# Fitting a helical minibinder to a chorismate–pyruvate lyase

This site asks a small helical protein to span a chemically mixed surface, where short hydrophobic side chains on helices lie beside loops bearing polar and acidic groups. Burying the first kind of surface is favorable, but any polar atom covered along the way needs a partner to replace the water it loses. The target is a chorismate–pyruvate lyase family protein from Motilimonas, and the binder has 76 residues. All structures and binding outcomes here are computer predictions, not measurements.

Target sequence: MSPLSLTTYLQGAFPLGADASWQVHTQQPDLPVGLLDWLTDSGSLTARLIANSRDFHVHVIGQAFLCASEQEQQALALSPHYIATSEHLIREVLLCCDGAPWVYARTVIPVSTLTGEEQKLAQLGEQPLGATLFNSPNMTREDLVIAALPEDANIVAAVKAVSELPTVGLWGRRSLFHLANKPLLVHEIFLPSALAYRPNHQDKHSTGE

Starting binder: RDEAEAQFIVLLRIIFRNFDEQLENILSNFRRQVAGGSADDREEHERIFNEALERLFRRFLARINRAYQFYLEQQQ

Computed backbone of the complex, before any changes:
């Protein structure tokens, strides 16, 4: 009765958070080739999701000015352009493909990044952030790390509560992006329905036979 | 009925964990700002801290209430 029930459920719990033991992929256990390919893809995740689905929708869990976690503030501080701040715009969404949630995404934007033309990031609504990022000529992405989500992570508990699919071993990635030399963090957690977990899947970035 | 109750309990656990995590973030941020600031900045930091706490408590109570209403709606 539906993918919208997870969205409504998560909206009641916003913010969920995405803290994990983030590490470069070479410091993580060996993963299935398909999953690792999705986790380390240097291209637009949004574009890849669209290419591999008939319907793509963004559902907003929540957006508010909140204190970022200590881990997130330390990650932002890796940028030489980071200006320490007491508040960050926190945006959490589901990226849904063919009526199922494939990705939980959490974006952390320091208020100092929300200046100039980048103020539009606070007004995305249900537009995908990835399209905005990868269409910007001054965008860079650095410090790509991956992790398994802890078993007690809020997103894991929520998915367990409304889904019968396995949730053990959910994997995600985190990137430090810059727009006009101003930093932001993006987390993308692959949920159980995601194509990344399917053995022998065919996607449009590969020509399986 | 049992599925709705189980989902309600999980949602409550998430809401309580979120409250705890957000409270710790607010406390950590306040300690950092006070340690790095002068006396002239202390009143401003205290105001920001109190406002963040107030918003946290208000959001927490509203979410508990909404979760319970959601549970009642599932009882049909």
């Amino acid at each position: 009765m539906s993918p919208l029930s997870l969205t409504t459920y998560l909206q009641g719990a916003f913010p969920l958070g995405a803290d994990a033991s983030w590490q470069v992929h070479t410091q993580q256990p060996d993963l299935p080739v398909g999953l690792l390919d999705w986790l380390t893809d240097s291209g637009s995740l949004t574009a890849r999701l669209i290419a591999n689905s008939r319907d793509f929708h963004v559902h907003v869990i929540g957006q508010a000015f909140l204190c970022a976690s200590e881990q997130e503030q330390q990650a932002l501080a890796l940028s030489p352009h980071y200006i320490a701040t007491s508040e960050h715009l926190i945006r959490e969404v589901l990226l849904c493909c063919d009526g199922a949630p494939w990705v939980y995404a959490r974006t952390v934007i320091p208020v100092s990044t929300l200046t100039g033309e980048e103020q539009k990031l606070a007004q995305l609504g249900e537009q995908p952030l990835g399209a905005t990022l990868f269409n910007s000529p001054n965008m860079t992405r650095e410090d790509l790390v991956i992790a398994a989500l802890p078993e007690d992570a809020n997103i894991v508990a929520a998915v367990k509560a409304v889904s019968e699919l396995p949730t053990v071993g959910l994997w995600g990635r985190r990137s430090l992006f810059h727009l006009a030399n101003k930093p932001l963090l993006v987390h993308e957690i692959f949920l159980p329905s995601a194509l990344a977990y399917r053995p022998n899947h065919q996607d449009k970035h590969s020509t399986g036979e | 009925r049992d599925e709705a109750e189980a989902q309600f309990i999980v949602l409550l656990r998430i809401i309580f964990r979120n409250f705890d995590e957000q409270l710790e973030n607010i406390l950590s941020n306040f300690r950092r700002q006070v340690a790095g600031g002068s006396a002239d900045d202390r009143e401003e930091h205290e105001r920001i801290f109190n406002e963040a706490l107030e918003r946290l408590f208000r959001r927490f109570l509203a979410r508990i209430n909404r979760a319970y209403q959601f549970y009642l709606e599932q009882q049909q």

Each variant is compared with the parent sequence, the best design up to that point. Mutations are always in the binder, and target residues are marked as such.

## The Tyr9 patch and the Ser86 loop of the target

We begin with L11M + N29K + R55S. On the binder's first helix, Leu11 rests against target Tyr9 and Ala13, and Asn29 against target Ser86, while Arg55 on the second helix forms a salt bridge with target Glu87. The modelled interaction gets weaker. Met11 keeps leucine's contacts and Lys29 reaches the backbone of target Thr85, but Ser55 is too short to replace the salt bridge. That loss is a plausible cause, though it is not tested alone.

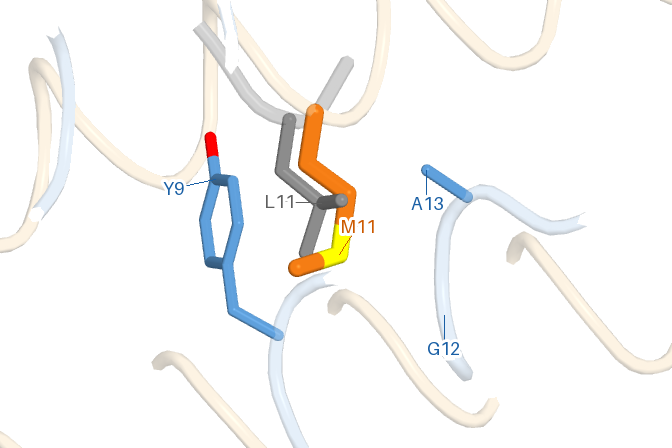
L11M beside target Tyr9, Gly12 and Ala13, with the old side chain gray, the new one orange and target residues blue. These views use one predicted model apiece and draw its polar contacts as dashes; the text goes by what most predictions agree on, which may be fewer bonds.

S28A removes a hydroxyl from a first-helix serine that has no lasting contact with the target. Predicted binding is essentially unchanged. Alanine finds no partner either, so the parent sequence stays.

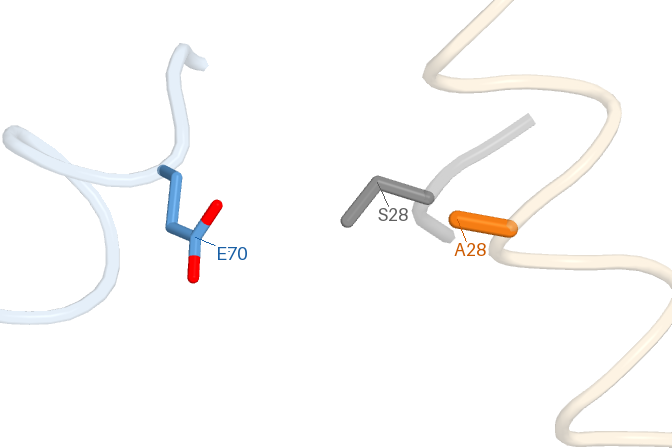
S28A near target Glu70.

L11F puts an aromatic ring in place of the leucine lying against target Tyr9 and Ala13. The modelled interaction becomes much weaker, and the binder can no longer be placed reliably. Since methionine could still sit here, the likely trouble is the rigid bulk of the ring.

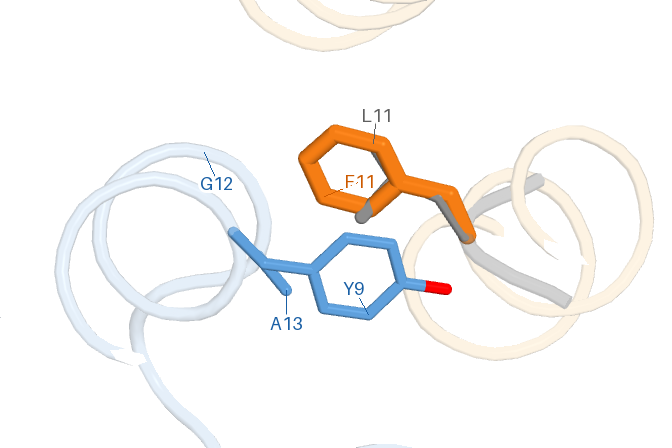
L11F with target Tyr9, Gly12 and Ala13.

In A52Q, the starting residue is a second-helix alanine that does not engage the target. The modelled interaction gets much stronger, and this becomes the parent sequence. Gln52 hydrogen-bonds to the backbone of target Ser86, while binder Asn25 and Asn29 pick up contacts with target Ser69 and Cys67, respectively. The longer amide seems to bridge a gap and steady this end of the interface.

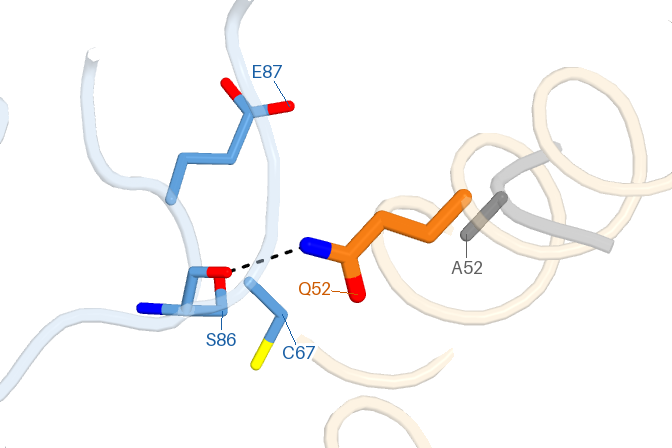
A52Q with target Cys67, Ser86 and Glu87.

## The target's helices and flanking loops

Next comes Q7H + I26L + R63A. Binder Gln7 hydrogen-bonds with target Tyr9 and Ala161, Ile26 grazes target Cys67, and Arg63 bonds to the backbone of target Gln11 and Phe14. The result is a weaker modelled interaction. His7 preserves glutamine's bonds and Leu26 settles against target Cys67, but Ala63 cannot make arginine's bonds, which makes it the main suspect.

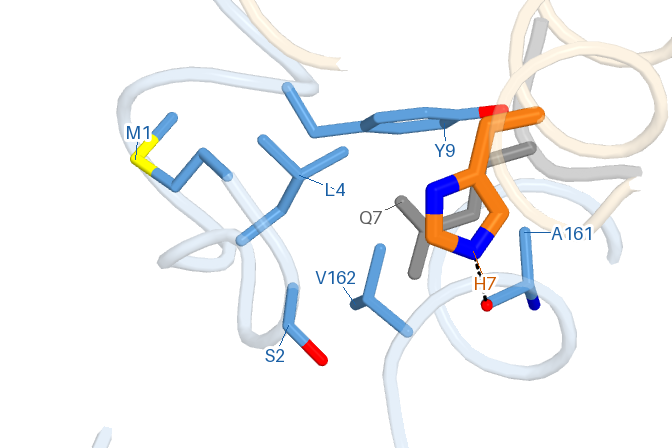
Q7H among target Leu4, Tyr9, Ala161 and Val162.

V10L + I14M + R32Y alters Val10, which touches target Ala157 and Ala161; Ile14, which lies over target Ala13, Asn154 and Ala158; and Arg32, which hydrogen-bonds to target Gln73. Predicted binding weakens sharply, leaving no dependable model of the complex. Losing isoleucine's compact fit against the alanines could matter, but there are no contacts from which to assign blame.

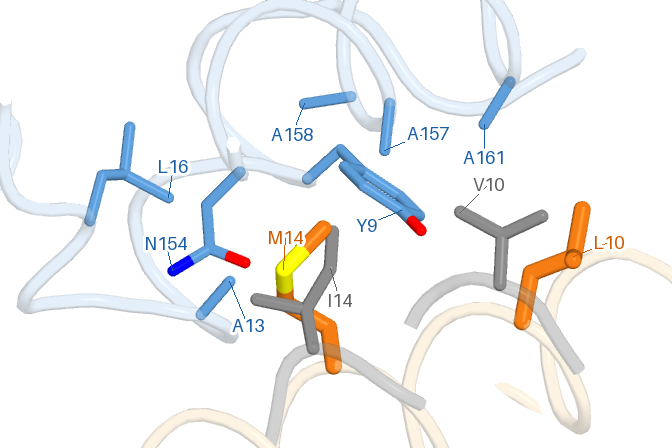
V10L and I14M facing target Ala13, Asn154, Ala157, Ala158 and Ala161.

N29A shortens the asparagine that sits against target Cys67 and Ser86. The modelled interaction holds steady, and the mutation is not kept. Alanine still touches target Ser86, so the amide appears dispensable.

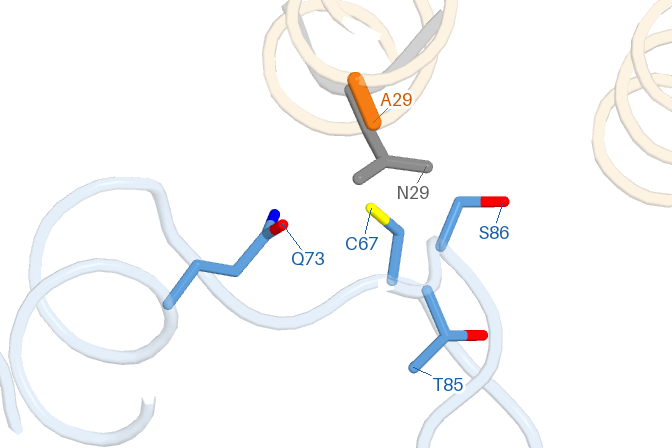
N29A near target Cys67 and Ser86.

R17K + R63Q replaces the arginines that bond to target backbone, Arg17 at Asp152 and Arg63 at Gln11 and Phe14. Here the modelled interaction strengthens, and both mutations enter the parent sequence. Lys17 keeps the bond to target Asp152. Gln63 bonds to the backbone of target Gly12 and Phe14, and binder Asn18 now reaches the backbone of that phenylalanine too. A shorter, neutral donor may fit this stretch better, although the credit cannot be divided between the mutations.

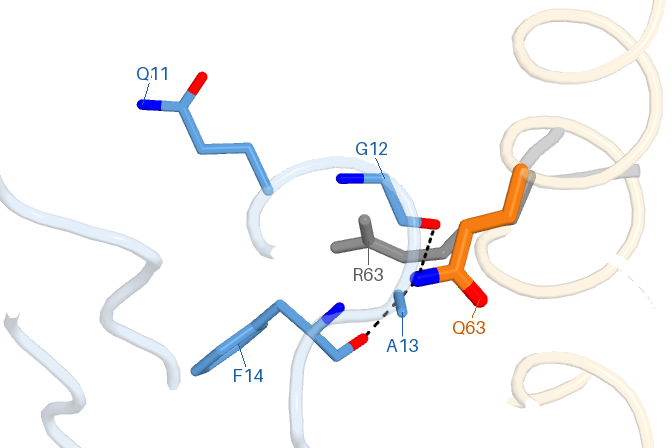
R63Q beside target Gln11, Gly12, Ala13 and Phe14.

## Along the rim and the target's Phe14 loop

F8Y adds a hydroxyl to a first-helix ring that makes no regular contact with the target. Nothing appreciable happens to predicted binding. The tyrosine is equally unengaged and is not carried forward from this variant.

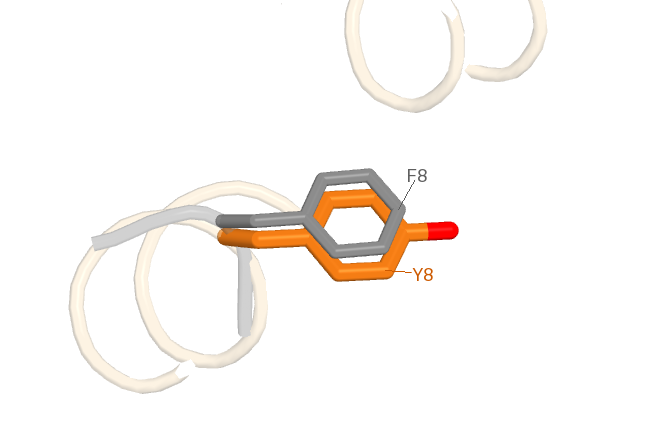
F8Y, with no target residue close enough to be drawn.

E21N exchanges a glutamate that only brushes target Asn154 for a shorter, neutral residue. The modelled interaction is about as strong as before. Asn21 loses touch with the target, and although binder Lys17 gains a salt bridge to target Asp152, the parent sequence stands.

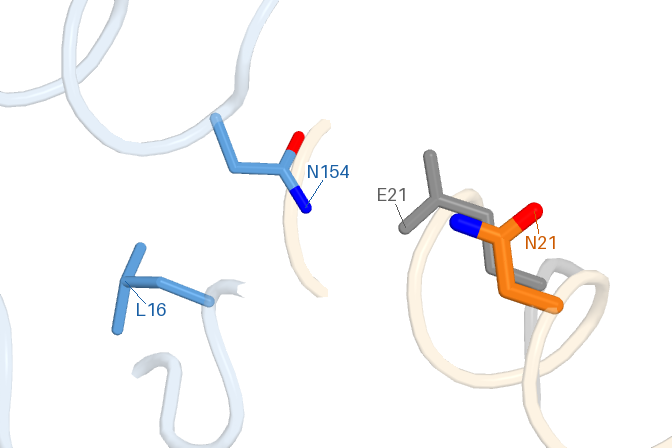
E21N near target Leu16 and Asn154.

In S28Y + Q63D + Q74E, Ser28 and Gln74 start at the fringe, near target Glu70 and Met1 respectively, whereas Gln63 bonds to the backbone of target Gly12 and Phe14. This combination weakens the modelled interaction. Tyr28 gains contact with target Glu70 and Gln73, Glu74 has no partner, and Asp63 loses the backbone bonds. A short carboxylate cannot donate hydrogen bonds to carbonyls, so position 63 is again a likely contributor.

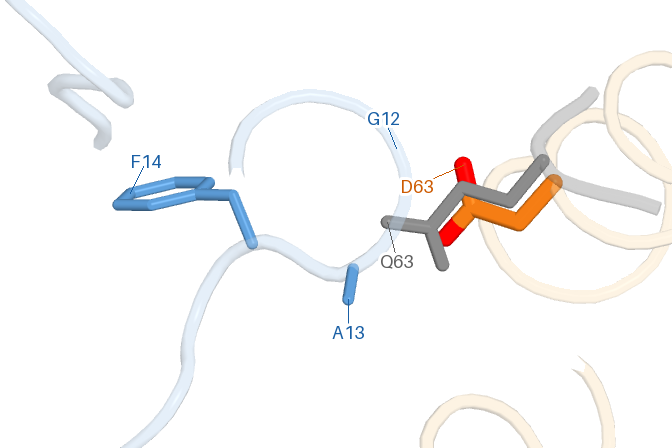
Q63D with target Gly12, Ala13 and Phe14.

V10Y greatly enlarges the valine resting on target Ala161. Predicted binding stays level, and valine is retained. Tyr10 covers target Ala157 and Ala161 and bonds to the backbone of the former, but binder Gln7 loses its hydrogen bonds and Leu11 slips off target Ala13. The gains and losses may simply cancel.

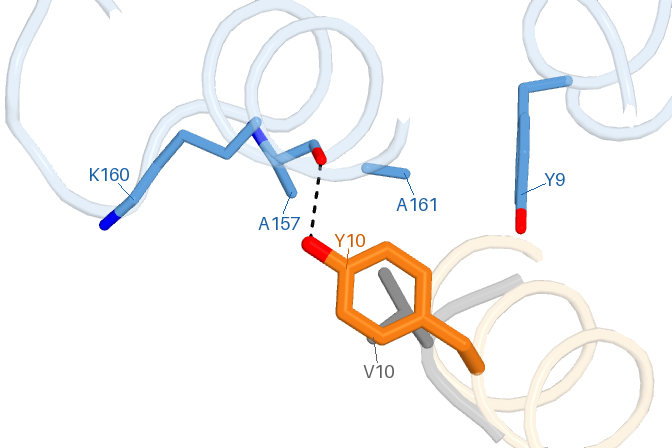
V10Y with target Tyr9, Ala157, Lys160 and Ala161.

## The target's Ser86, Pro15 and Cys67 loops

Q52A restores alanine where glutamine bonds to the backbone of target Ser86. The modelled interaction gets weaker, so Gln52 stays. Alanine again makes no contact, and this isolated reversal supports the value of reaching that loop.

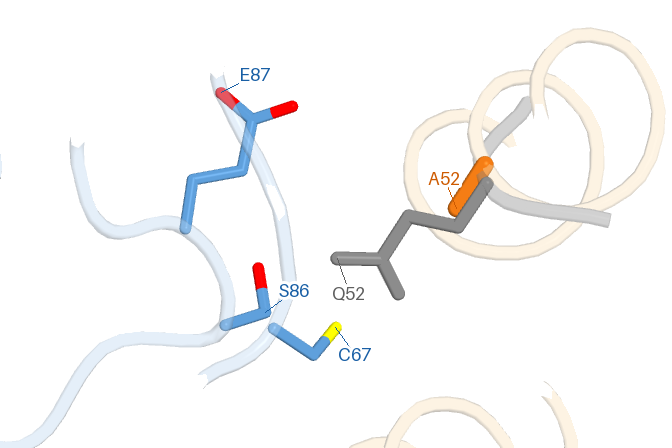
Q52A with target Cys67, Ser86 and Glu87.

A6R + F8Y + N18S changes Ala6 and Phe8, neither of which engages the target, along with Asn18, which bonds to the backbone of target Ala13, Phe14 and Pro15. A stronger modelled interaction follows, and all three join the parent sequence. Arg6 bonds to the backbone of target Ala161, Ser18 keeps only the bond to target Pro15, and binder Ile15 now meets target Ala13. Arginine's reach or a closer fit around the smaller serine could explain the gain. Tyr8, still without contacts and neutral on its own earlier, is probably a passenger.

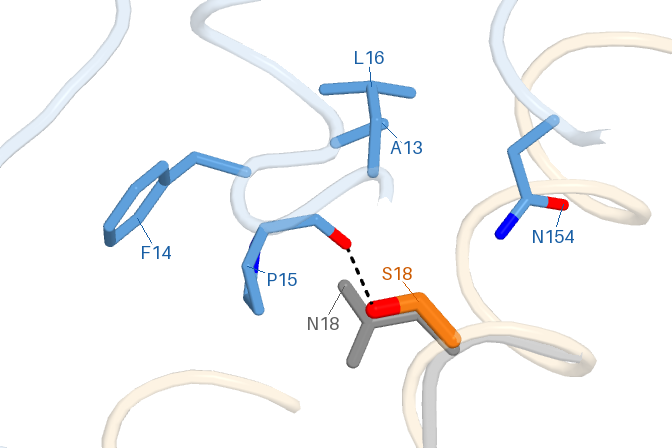
N18S beside target Ala13, Phe14, Pro15 and Asn154.

N25G + N29A strips back Asn25, which bonds to the backbone of target Cys67 and lies along target Ala68 and Ser69, and Asn29, which touches target Cys67 and bonds to target Ser86. The modelled interaction scarcely moves, and neither mutation is adopted. Both new residues form backbone hydrogen bonds with target Gln73, hinting that a shift of the helix compensates.

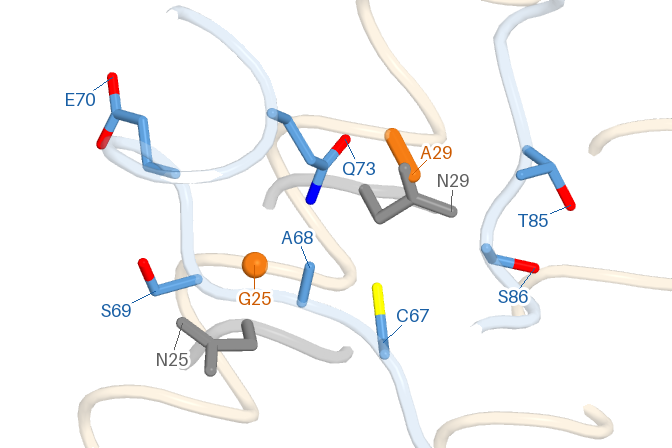
N25G and N29A with target Cys67, Ser69, Gln73 and Ser86.

N25G + S28A removes the same Asn25 contacts with target Cys67 through Ser69, together with the hydroxyl of Ser28, which skims target Glu70. The modelled interaction comes out weaker. Gly25 only grazes target Cys67, no bond to target Gln73 appears, and binder Asn29 loses its bond to target Ser86. S28A alone was neutral in an earlier parent sequence, so uncompensated loss of Asn25 is the likelier cause, perhaps aided by glycine loosening the helix.

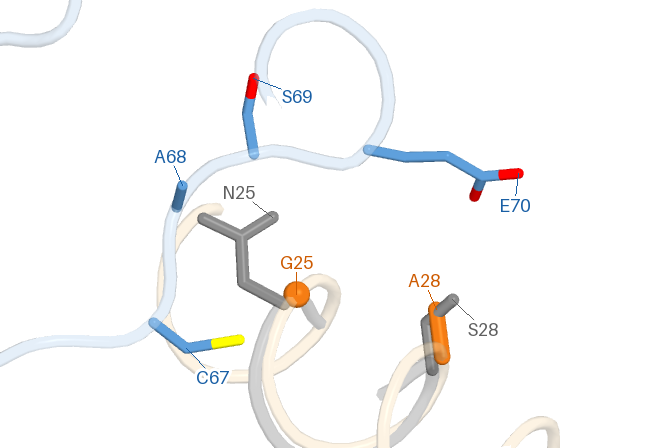
N25G and S28A with target Cys67, Ala68, Ser69 and Glu70.

## The whole interface

The best design carries A6R + F8Y + R17K + N18S + A52Q + R63Q. Its interface is modelled with confidence, and its predicted binding is much stronger than that of the starting binder.

Final binder: RDEAERQYIVLLRIIFKSFDEQLENILSNFRRQVAGGSADDREEHERIFNEQLERLFRRFLAQINRAYQFYLEQQQ

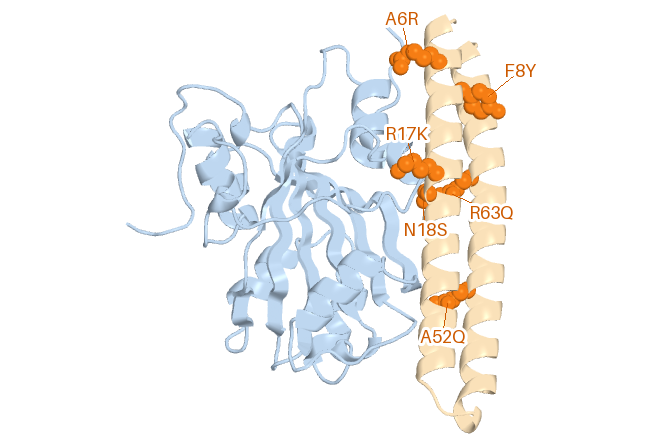
The final complex, with the target pale blue, the binder pale orange and side chains that differ from the start shown as orange spheres.

The predictions favor an aliphatic core, with binder Val10, Leu11, Ile14 and Ile15 against target Tyr9 and the helical alanines. Around it they favor hydrogen-bond donors that reach target backbone. Binder Gln52 at target Ser86 has the clearest support. Binder Gln63 at target Phe14, Lys17 at target Asp152, Ser18 at target Pro15 and Arg6 at target Ala161 all arrived in combinations, so their separate worth is less certain. Binder Gln7, Asn25 and the Arg55 salt bridge to target Glu87 also look worth keeping, while positions 8, 21, 28 and 29 tolerate the single substitutions tried.

The models argue against phenylalanine at binder position 11 and alanine at 52. More tentatively, they disfavor alanine or aspartate at 63, serine at 55, glycine at 25 without compensating contacts, and the combination V10L + I14M + R32Y.